Supplementary Note: Stepwise Substitutions in a Nanobody Directed at an MmcQ-like Protein

The target is an MmcQ-like protein from Alistipes indistinctus; the sequence shown may be one domain of it.

Target sequence: MDILELREYCLALPLAEETTPFDEMTLVYKVAGKMFLLTDMADFRWINVKCDPDRAVELRDRYAEVKEGYHMNKRHWNTVDMAGNLPEPLIREWILDSYRLVVNSLPRAKRETLLRLLEEDKT

Starting nanobody sequence: QVQLQESGGGLVQPGGSLRLSCAASGFTSRILGERWYRQAPGEEREFVAFIIVRNGRTNYADSVKGRFTISRDNGKNTLYLQMNSLKPEDTAVYFCVAMTLRGKDSWGQGTQVTVSS

Structure prediction before any mutation:
């Protein structure tokens, strides 16, 4: 998966926003003001994604490319090595899981609106 | 919206050089970075080089490191790819791509580079 494919996928998620809040090299993807993915635009070798804490431990045990969140809360974030041999569909699944975790944490009205929009993209 | 126009492709012998250009027009102030990609017939698109507009930081594919140089003239909004020590394996259509903040990536139409003995 190349950074242009990543950007296309993330920006296609309902109301996803791309920002550079820390510096001009770190791309941060947010929904409703909350982060769901971070990466380095200049040297695209990793992504940070939000993950359920128990699932995060399982993924780190199962995949050599998955490590504790780099500069993020290690309980809720994984770092995924993009230079490894992970299947692209699996990486896309983990990005979507991160987006859904953030959406599910939102107040009901926003949560329901975003989940509806996400289902509409499947038709 | 950003429009991109590539130029400078052509036929060259192995060991030769070419300089590709990519002129950007439209809403260019939102460009974060620009990339060169290439695609040979029957192959997937391959990353070649990247430059961040604001700080000039670059990155290259391993296959072109030491031979290709990406640069940008910010005053002209023009991206360059200097290609030296060209090999037959470098034969492809070369595309420039502009990454715009909060926008879709903009692609040029491509320029053919052919390296043949």
């Amino acid at each position: 998966m190349d950074i242009l494919e990543l950007r296309e996928y993330c920006l296609a998620l309902p109301l996803a926003e791309e920002t550079t809040p820390f510096d001009e090299m770190t791309l941060v993807y947010k929904v409703a003001g909350k982060m769901f993915l971070l990466t380095d635009m200049a040297d695209f070798r990793w992504i940070n994604v939000k993950c359920d804490p128990d699932r995060a431990v399982e993924l780190r045990d199962r995949y050599a490319e998955v490590k504790e969140g780099y500069h993020m809360n290690k309980r809720h974030w994984n770092t995924v090595d993009m230079a490894g041999n992970l299947p692209e569909p699996l990486i896309r699944e983990w990005i979507l899981d991160s987006y859904r975790l953030v959406v599910n944490s939102l107040p009901r009205a926003k949560r329901e609106t975003l989940l509806r929009l996400l289902e509409e993209d499947k038709t | 919206q950003v429009q991109l126009q590539e130029s400078g492709g052509g036929l060259v012998q192995p060991g030769g050089s070419l300089r590709l250009s990519c002129a950007a027009s439209g809403f260019t102030s939102r460009i974060l970075g620009e990339r060169w990609y290439r695609q040979a017939p029957g192959e997937e698109r391959e990353f070649v080089a990247f430059i961040i507009v604001r700080n000039g930081r670059t990155n290259y594919a391993d296959s072109v490191k030491g031979r290709f140089t990406i640069s940008r003239d910010n005053g002209k909004n023009t991206l360059y790819l200097q290609m030296n020590s060209l090999k037959p394996e470098d034969t492809a259509v070369y595309f420039c791509v502009a990454m715009t903040l909060r926008g879709k990536d903009s692609w040029g139409q491509g320029t053919q580079v052919t390296v043949s003995s």

All structures and outcomes below are computed, not measured: each statement about binding is a prediction derived from a modelled interface. Residues are numbered sequentially along each chain, not by an antibody scheme.

1. The first design carries two CDR3 substitutions, valine in place of Met99 and phenylalanine in place of Thr100. It ranks far worse than the starting sequence, which remains the parent sequence. Met99 lies against the target's Leu4, Arg7 and Met41, while the backbone of Thr100 hydrogen-bonds to Arg7. With both changes the model finds no reliable placement, so no new contacts can be read. Valine's shorter side chain may fill the Met99 site poorly, but the two effects are not separated.

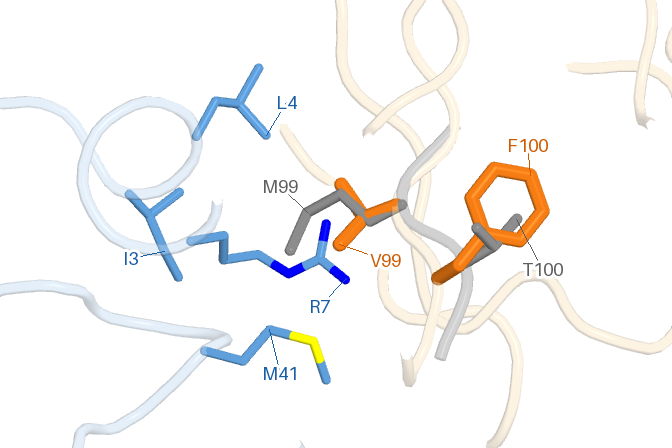
Valine in place of Met99 and phenylalanine in place of Thr100 (new side chains orange, old ones gray), laid onto the earlier pose, with target residues Ile3, Leu4, Arg7 and Met41 in blue. Here and below, any dashes link polar atoms that lie close in one sampled model; the text goes by what most predictions agree on, which may be fewer bonds.

2. This design has a single substitution, valine in place of Thr100 in CDR3. Its predicted affinity is higher than that of the parent sequence, and the valine is carried forward. The backbone hydrogen bond from position 100 to the target's Arg7 is unchanged, and the binder's Arg102 now also lies against Glu18. Threonine's hydroxyl had no listed contact with the target, so its loss plausibly costs little; the contacts do not fully explain the gain.

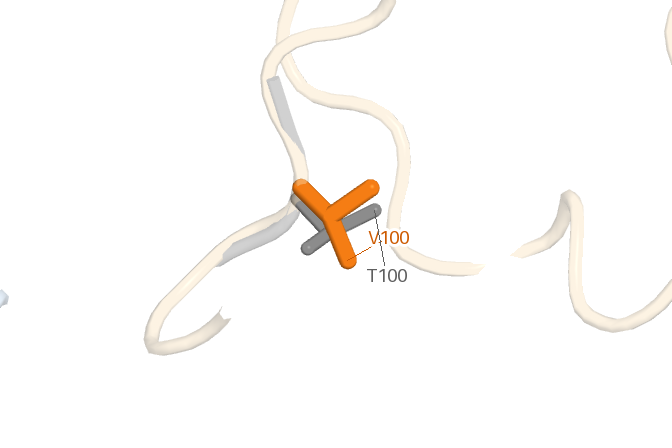
Valine in place of Thr100, with no target residue close enough to be drawn.

3. Asparagine in place of Arg57 in CDR2 is combined with arginine in place of Leu101 in CDR3. The design scores far below the parent sequence, which is kept. Arg57 had rested on the target's Met25, and asparagine only grazes it. Leu101 had covered Glu18; arginine instead has a marginal contact with Thr20, and Arg102 loses its contacts with Glu18. Asparagine's shorter reach probably explains the weaker Met25 contact, but the pair cannot be untangled.

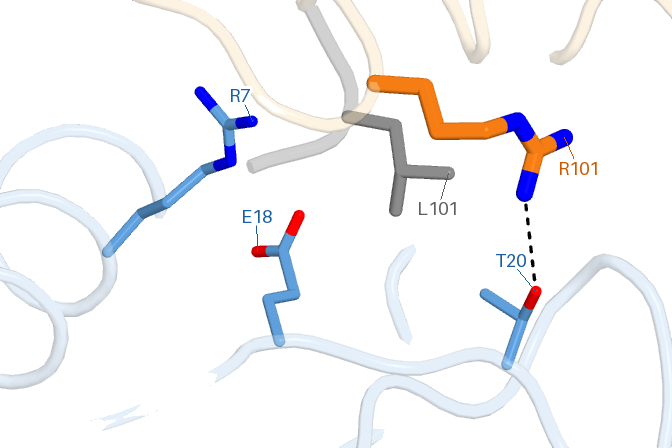
Arginine in place of Leu101, with target residues Arg7, Glu18 and Thr20.

4. Serine in place of Arg54 in CDR2 accompanies glutamate in place of Leu101 in CDR3. This design is predicted to bind worse than the parent sequence, so neither change is kept. Arg54 had formed a salt bridge with the target's Glu24; serine substitutes a hydrogen bond. Glu101 has no lasting contact with the target, and Arg102 again loses Glu18. Repulsion between Glu101 and the acidic Glu18 is a plausible contributor.

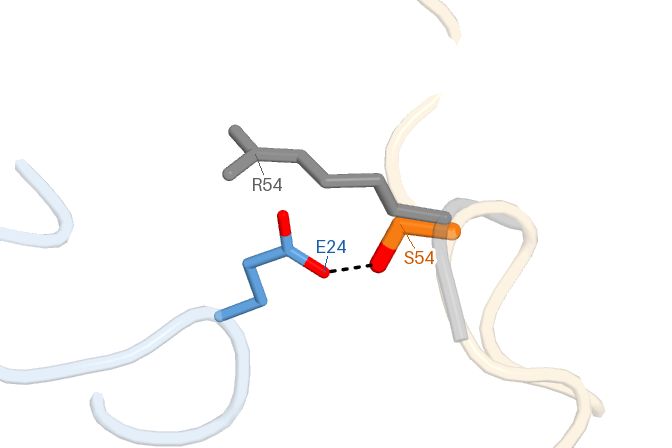
Serine in place of Arg54, with target residue Glu24.

5. Two further CDR3 substitutions are paired: asparagine in place of Arg102 and proline in place of Lys104. Predicted affinity rises, and both become part of the parent sequence. The backbone bond from position 102 to the target's Glu18 persists, while the asparagine side chain adds a hydrogen bond to Glu18's backbone and touches Glu17. Position 104 has no steady target contact before or after. Asparagine's compact polar group seems well matched here, though proline's share is unknown.

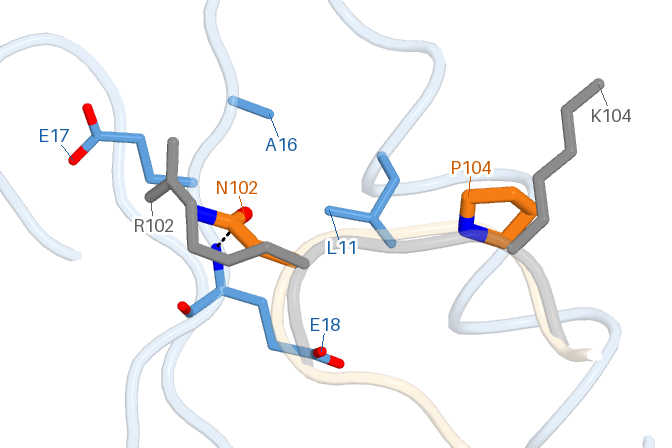
Asparagine in place of Arg102 and proline in place of Lys104, with target residues Leu11, Ala16, Glu17 and Glu18.

6. Here aspartate stands in place of Val100 in CDR3, with nothing else altered. The design ranks far worse, and valine stays. The backbone hydrogen bond to the target's Arg7 survives, but Arg35 of the binder no longer rests on Ile3, nor Arg57 on Ala42. These modest losses do not obviously account for so large a drop; one possibility is that a charged side chain is poorly accommodated at this position.

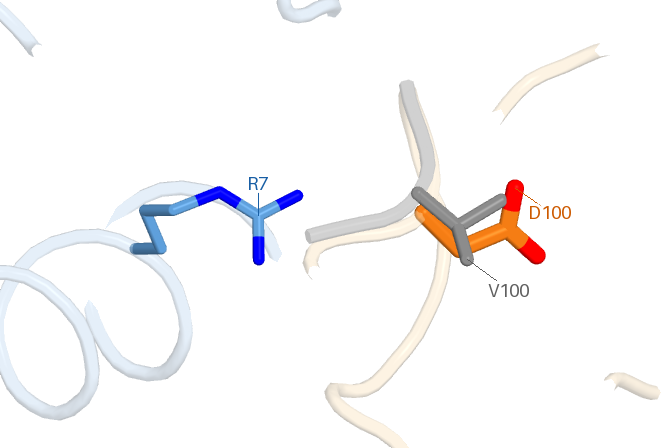
Aspartate in place of Val100, with target residue Arg7.

7. Leucine in place of Met99 is joined by leucine in place of Val100, both in CDR3. Predicted affinity falls steeply, and the parent sequence is unchanged. Met99 had spanned the target's Leu4, Arg7 and Met41, beside the backbone bond from Val100 to Arg7. The model offers no dependable arrangement for the double variant. Both leucines are hydrophobic, so lost hydrophobicity is an unlikely cause; a difference in side-chain shape may matter.

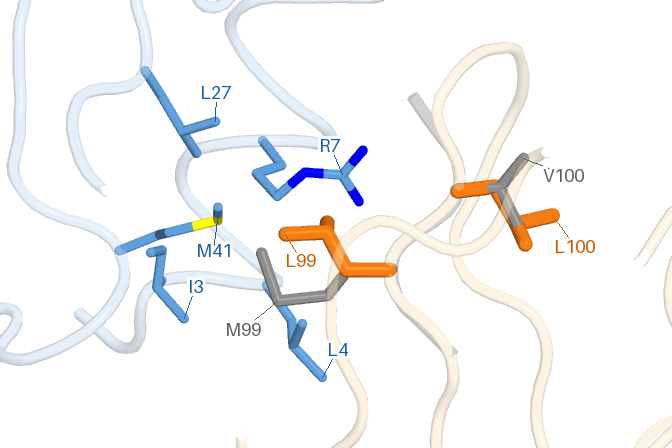
Leucine in place of both Met99 and Val100, laid onto the earlier pose, with target residues Ile3, Leu4, Arg7, Leu27 and Met41.

8. Asparagine in place of Arg54 in CDR2 is tested with tryptophan in place of Asp105 in CDR3. The pair scores far below the parent sequence and is not retained. Asn54 keeps contact with the target's Glu24 and adds a hydrogen bond. Trp105 spreads over Ile3, Leu4 and Arg7, but Asp105's salt bridge with Arg7 disappears, as does the hydrogen bond from the binder's Tyr37 to Asp2. Tryptophan's bulk may disturb these neighbors.

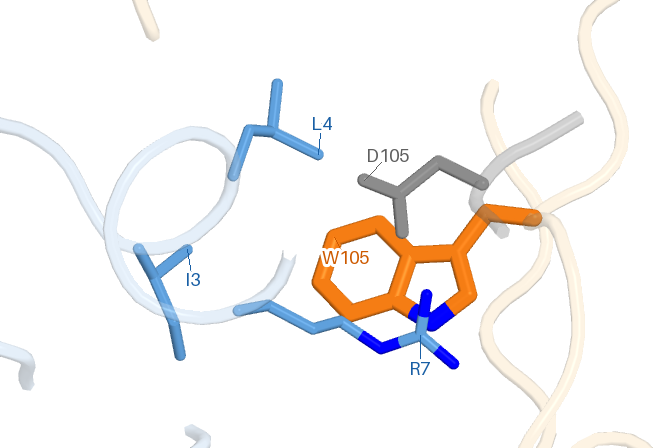
Tryptophan in place of Asp105, with target residues Ile3, Leu4 and Arg7.

9. Tryptophan in place of Leu101 and serine in place of Asn102 alter adjacent CDR3 positions. Against the parent sequence, this design ranks far worse, and both original residues stay. Leu101 had rested on the target's Glu18; Asn102 had bonded to Glu18 through both backbone and side chain and touched Glu17. No trustworthy pose emerges for the variant. Tryptophan may be too large for the leucine site, but serine's effect is not isolated.

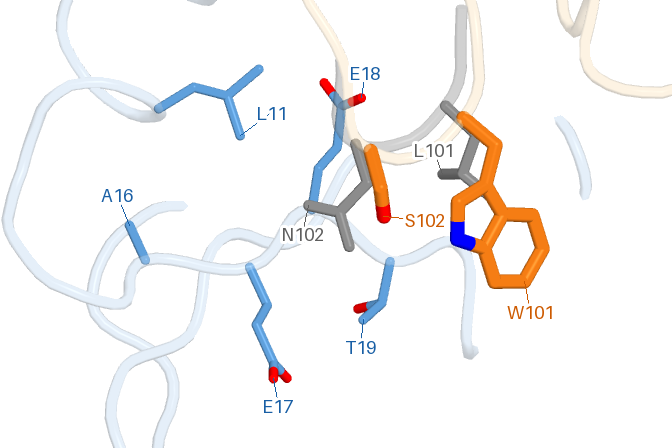
Tryptophan in place of Leu101 and serine in place of Asn102, laid onto the earlier pose, with target residues Leu11, Ala16, Glu17, Glu18 and Thr19.

10. Tyrosine in place of Phe50 in CDR2 is combined with tryptophan in place of Leu101 in CDR3. The design is predicted to bind far worse, leaving the parent sequence as it was. Phe50 had covered the target's Met41 and Ala42, and Leu101 had touched Glu18; the variant's placement is too uncertain to show what replaces them. Tyrosine adds a polar hydroxyl to a largely hydrophobic contact, a possible but unproven cost.

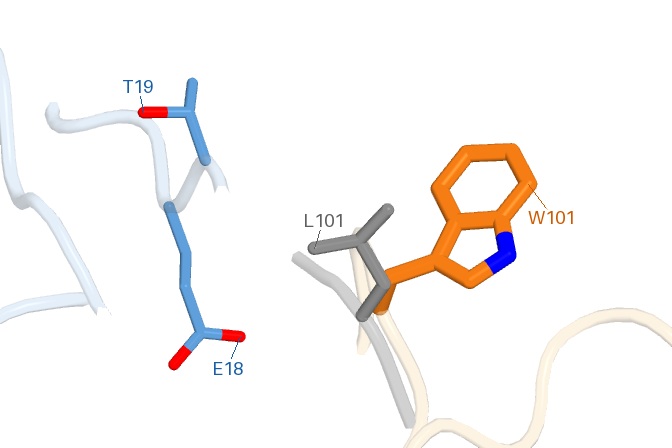
Tryptophan in place of Leu101, laid onto the earlier pose, with target residues Glu18 and Thr19.

11. Serine in place of Arg54 in CDR2 is now the only substitution. It scores level with the parent sequence, which is retained. Arginine and serine both rest on the target's Glu24. In this parent sequence Arg54 no longer shows the salt bridge seen in the starting model, which may be why its charge can be given up at little predicted cost.

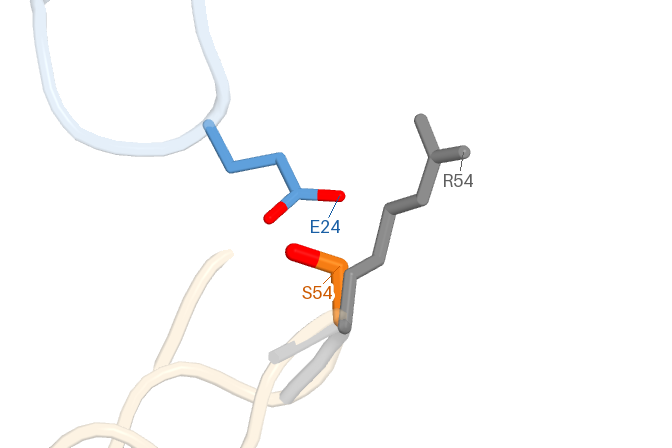
Serine in place of Arg54, with target residue Glu24.

12. Isoleucine in place of Arg57 in CDR2 is paired with proline in place of Met99 in CDR3. Predicted affinity is far lower than for the parent sequence, and neither substitution is carried on. Arg57 had lain against the target's Met25 and Ala42, and Met99 against Leu4, Arg7 and Met41. The variant yields no firm pose. Proline lacks methionine's long, flexible side chain, which may contribute.

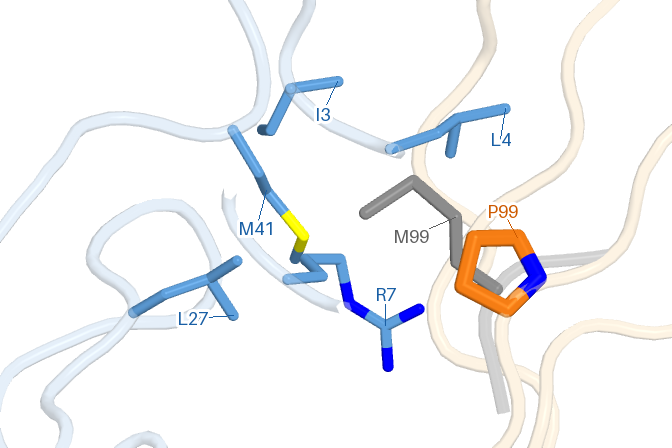
Proline in place of Met99, laid onto the earlier pose, with target residues Ile3, Leu4, Arg7, Leu27 and Met41.

13. Phenylalanine in place of Leu32 in CDR1 comes with proline in place of Leu101 in CDR3. This design ranks far worse, and both leucines remain. Phe32 touches more of the target than leucine did, adding Ile3, Arg7 and Leu27 to Met41. Yet Pro101 rests on Thr20 instead of Glu18, and Arg54, Arg57 and Met99 each lose a contact. The larger aromatic ring may gain its contacts at its neighbors' expense.

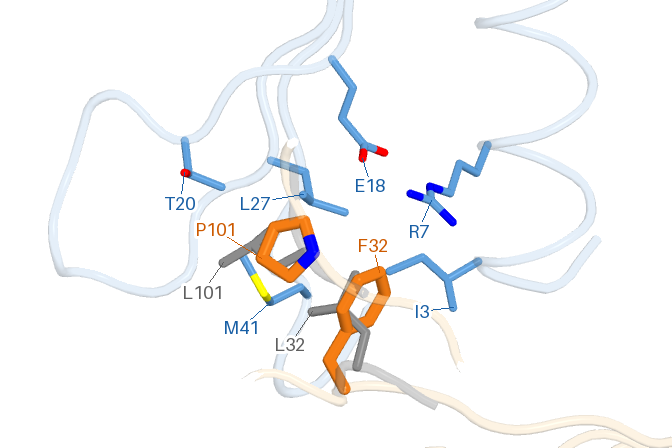
Phenylalanine in place of Leu32 and proline in place of Leu101, with the old binder laid onto the new pose and target residues Ile3, Arg7, Glu18, Thr20, Leu27 and Met41.

14. Lysine in place of Arg54 in CDR2 is combined with serine in place of Asp105 in CDR3. The design scores above the parent sequence, and both substitutions are carried forward. Lys54 still rests on the target's Glu24, keeping a positive charge there. Ser105 exchanges the salt bridge with Arg7 for a hydrogen bond and gives up contact with Leu4. A small polar residue thus appears adequate at 105, though the gain cannot be assigned to either change.

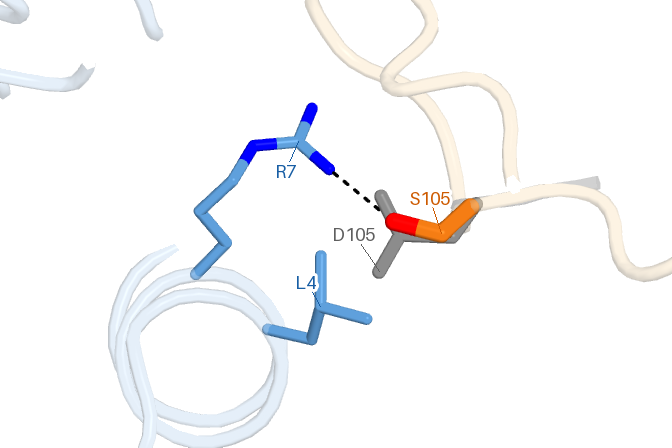
Serine in place of Asp105, with target residues Leu4 and Arg7.

15. Glutamate in place of Val100 and arginine in place of Leu101 change neighboring CDR3 positions. Predicted affinity falls, and the parent sequence stands. The backbone at position 100 still hydrogen-bonds to the target's Arg7. Arg101 makes only slight contact with Arg7 and Glu18, where leucine had rested firmly on Glu18. Placing arginine near the target's own Arg7 could be unfavorable, but the pair does not show which substitution costs more.

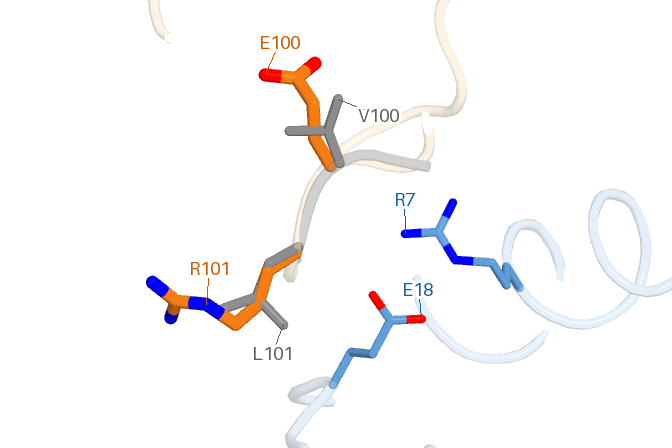
Glutamate in place of Val100 and arginine in place of Leu101, with target residues Arg7 and Glu18.

16. Serine in place of Lys54 in CDR2 is tested with aspartate in place of Val100 in CDR3. The result ranks far worse than the parent sequence, which is unchanged. Lys54 had touched the target's Glu24, and Val100 had supplied its backbone bond to Arg7; the variant has no pose secure enough to compare. Aspartate at 100 was also strongly unfavorable alone, so it is the likelier source of the loss.

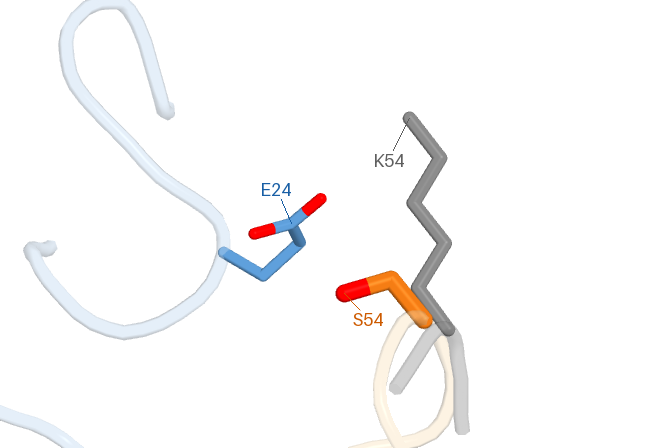
Serine in place of Lys54, laid onto the earlier pose, with target residue Glu24.

17. Methionine in place of Leu32 in CDR1 accompanies proline in place of Val97 in CDR3. The design is predicted to bind far worse, and neither is adopted. Met32 keeps the target's Met41 and adds Leu27, Pro97 still rests on Leu4, and Arg35 gains a hydrogen bond to Met41's backbone. The contacts therefore do not explain the drop; proline's rigidity within CDR3 is one possibility.

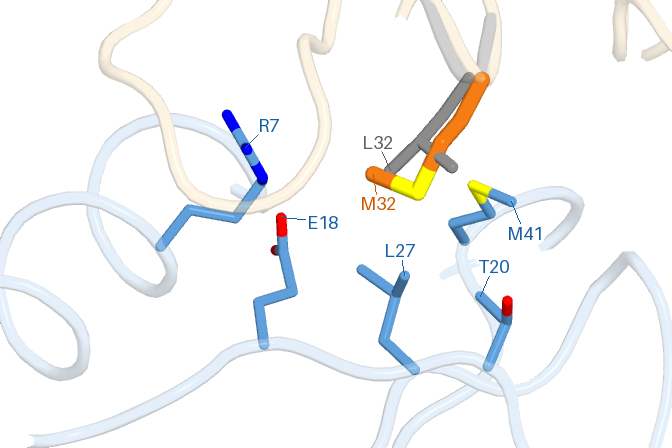
Methionine in place of Leu32, with target residues Arg7, Glu18, Thr20, Leu27 and Met41.

18. Threonine in place of Arg35 in CDR1 is paired with asparagine in place of Leu101 in CDR3. It scores far below the parent sequence, so both original residues stay. Arg35 had lain against the target's Ile3, which threonine does not steadily reach. Asn101 makes only a faint contact with Glu18. Both replacements are shorter or less hydrophobic than what they replace, consistent with the weakened contacts.

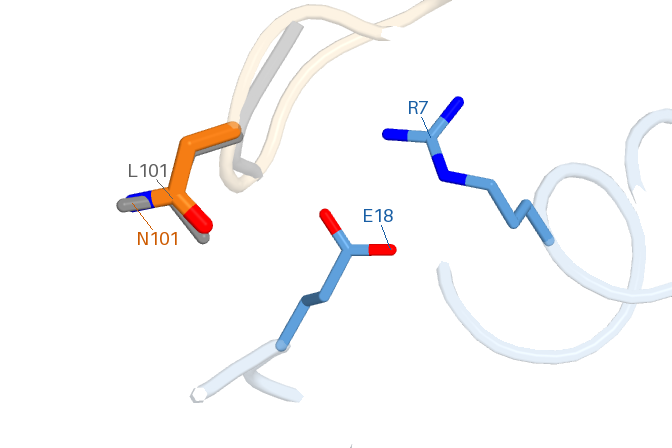
Asparagine in place of Leu101, with target residues Arg7 and Glu18.

19. Two CDR2 substitutions are combined: tyrosine in place of Lys54 and tryptophan in place of Arg57. Predicted affinity is far lower, and the parent sequence is retained. Tyr54 still touches the target's Glu24 and Trp57 still touches Met25, while Arg35 gains a salt bridge with Asp2 and Ile52 loses Glu24. These contacts do not account for the size of the fall; crowding by two large aromatic side chains is a possible reason.

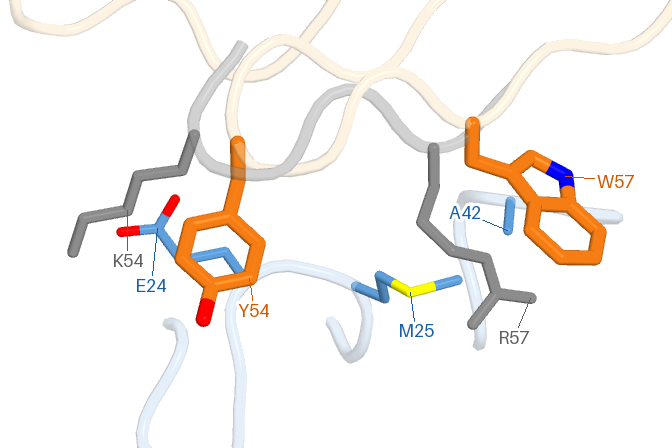
Tyrosine in place of Lys54 and tryptophan in place of Arg57, with target residues Glu24, Met25 and Ala42.

The best design overall is the one from paragraph 14. It differs from the starting sequence by lysine at 54, valine at 100, asparagine at 102, proline at 104 and serine at 105, and its predicted affinity is far higher than the starting sequence's.

Final nanobody sequence: QVQLQESGGGLVQPGGSLRLSCAASGFTSRILGERWYRQAPGEEREFVAFIIVKNGRTNYADSVKGRFTISRDNGKNTLYLQMNSLKPEDTAVYFCVAMVLNGPSSWGQGTQVTVSS

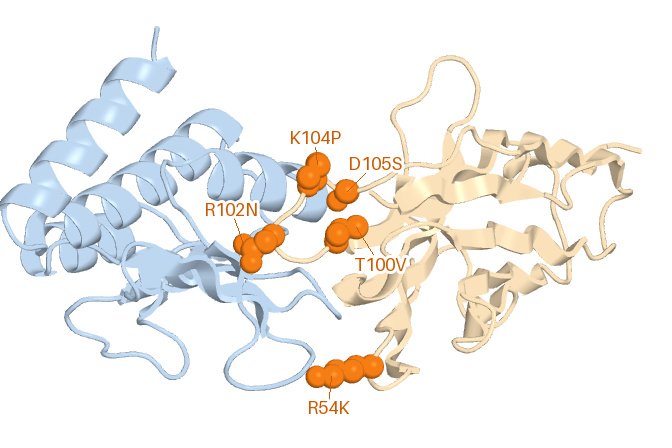
The whole final complex, target pale blue and binder pale orange, with the side chains that differ from the starting sequence as orange spheres.

What the predictions favor for this target is a CDR3 that keeps Met99 against Leu4, Arg7 and Met41, and Leu101 against Glu18. Every replacement tried at either position ranks worse, though always alongside another change. At 100, valine is favored over threonine and aspartate is strongly disfavored; the backbone supplies the bond to Arg7. Asparagine at 102 suits Glu18, and serine at 105 can hydrogen-bond to Arg7; both arrived in favorable pairs, so their individual shares remain open.

In CDR2, position 54 is tolerant: lysine is in the best design, and serine alone matches arginine. Arg57 over Met25 is best left in place, since asparagine, isoleucine and tryptophan all accompany large losses. Phe50 against Met41 and Ala42, and in CDR1 Leu32 against Met41 and Arg35 against Ile3, also merit keeping, with the same caution about paired changes.

The predictions advise against acidic residues at 100, and against polar, charged, proline or tryptophan substitutions at 101. They also warn that added contact is no guarantee: larger side chains at 32 and 105 touch more of the target in designs that rank far worse.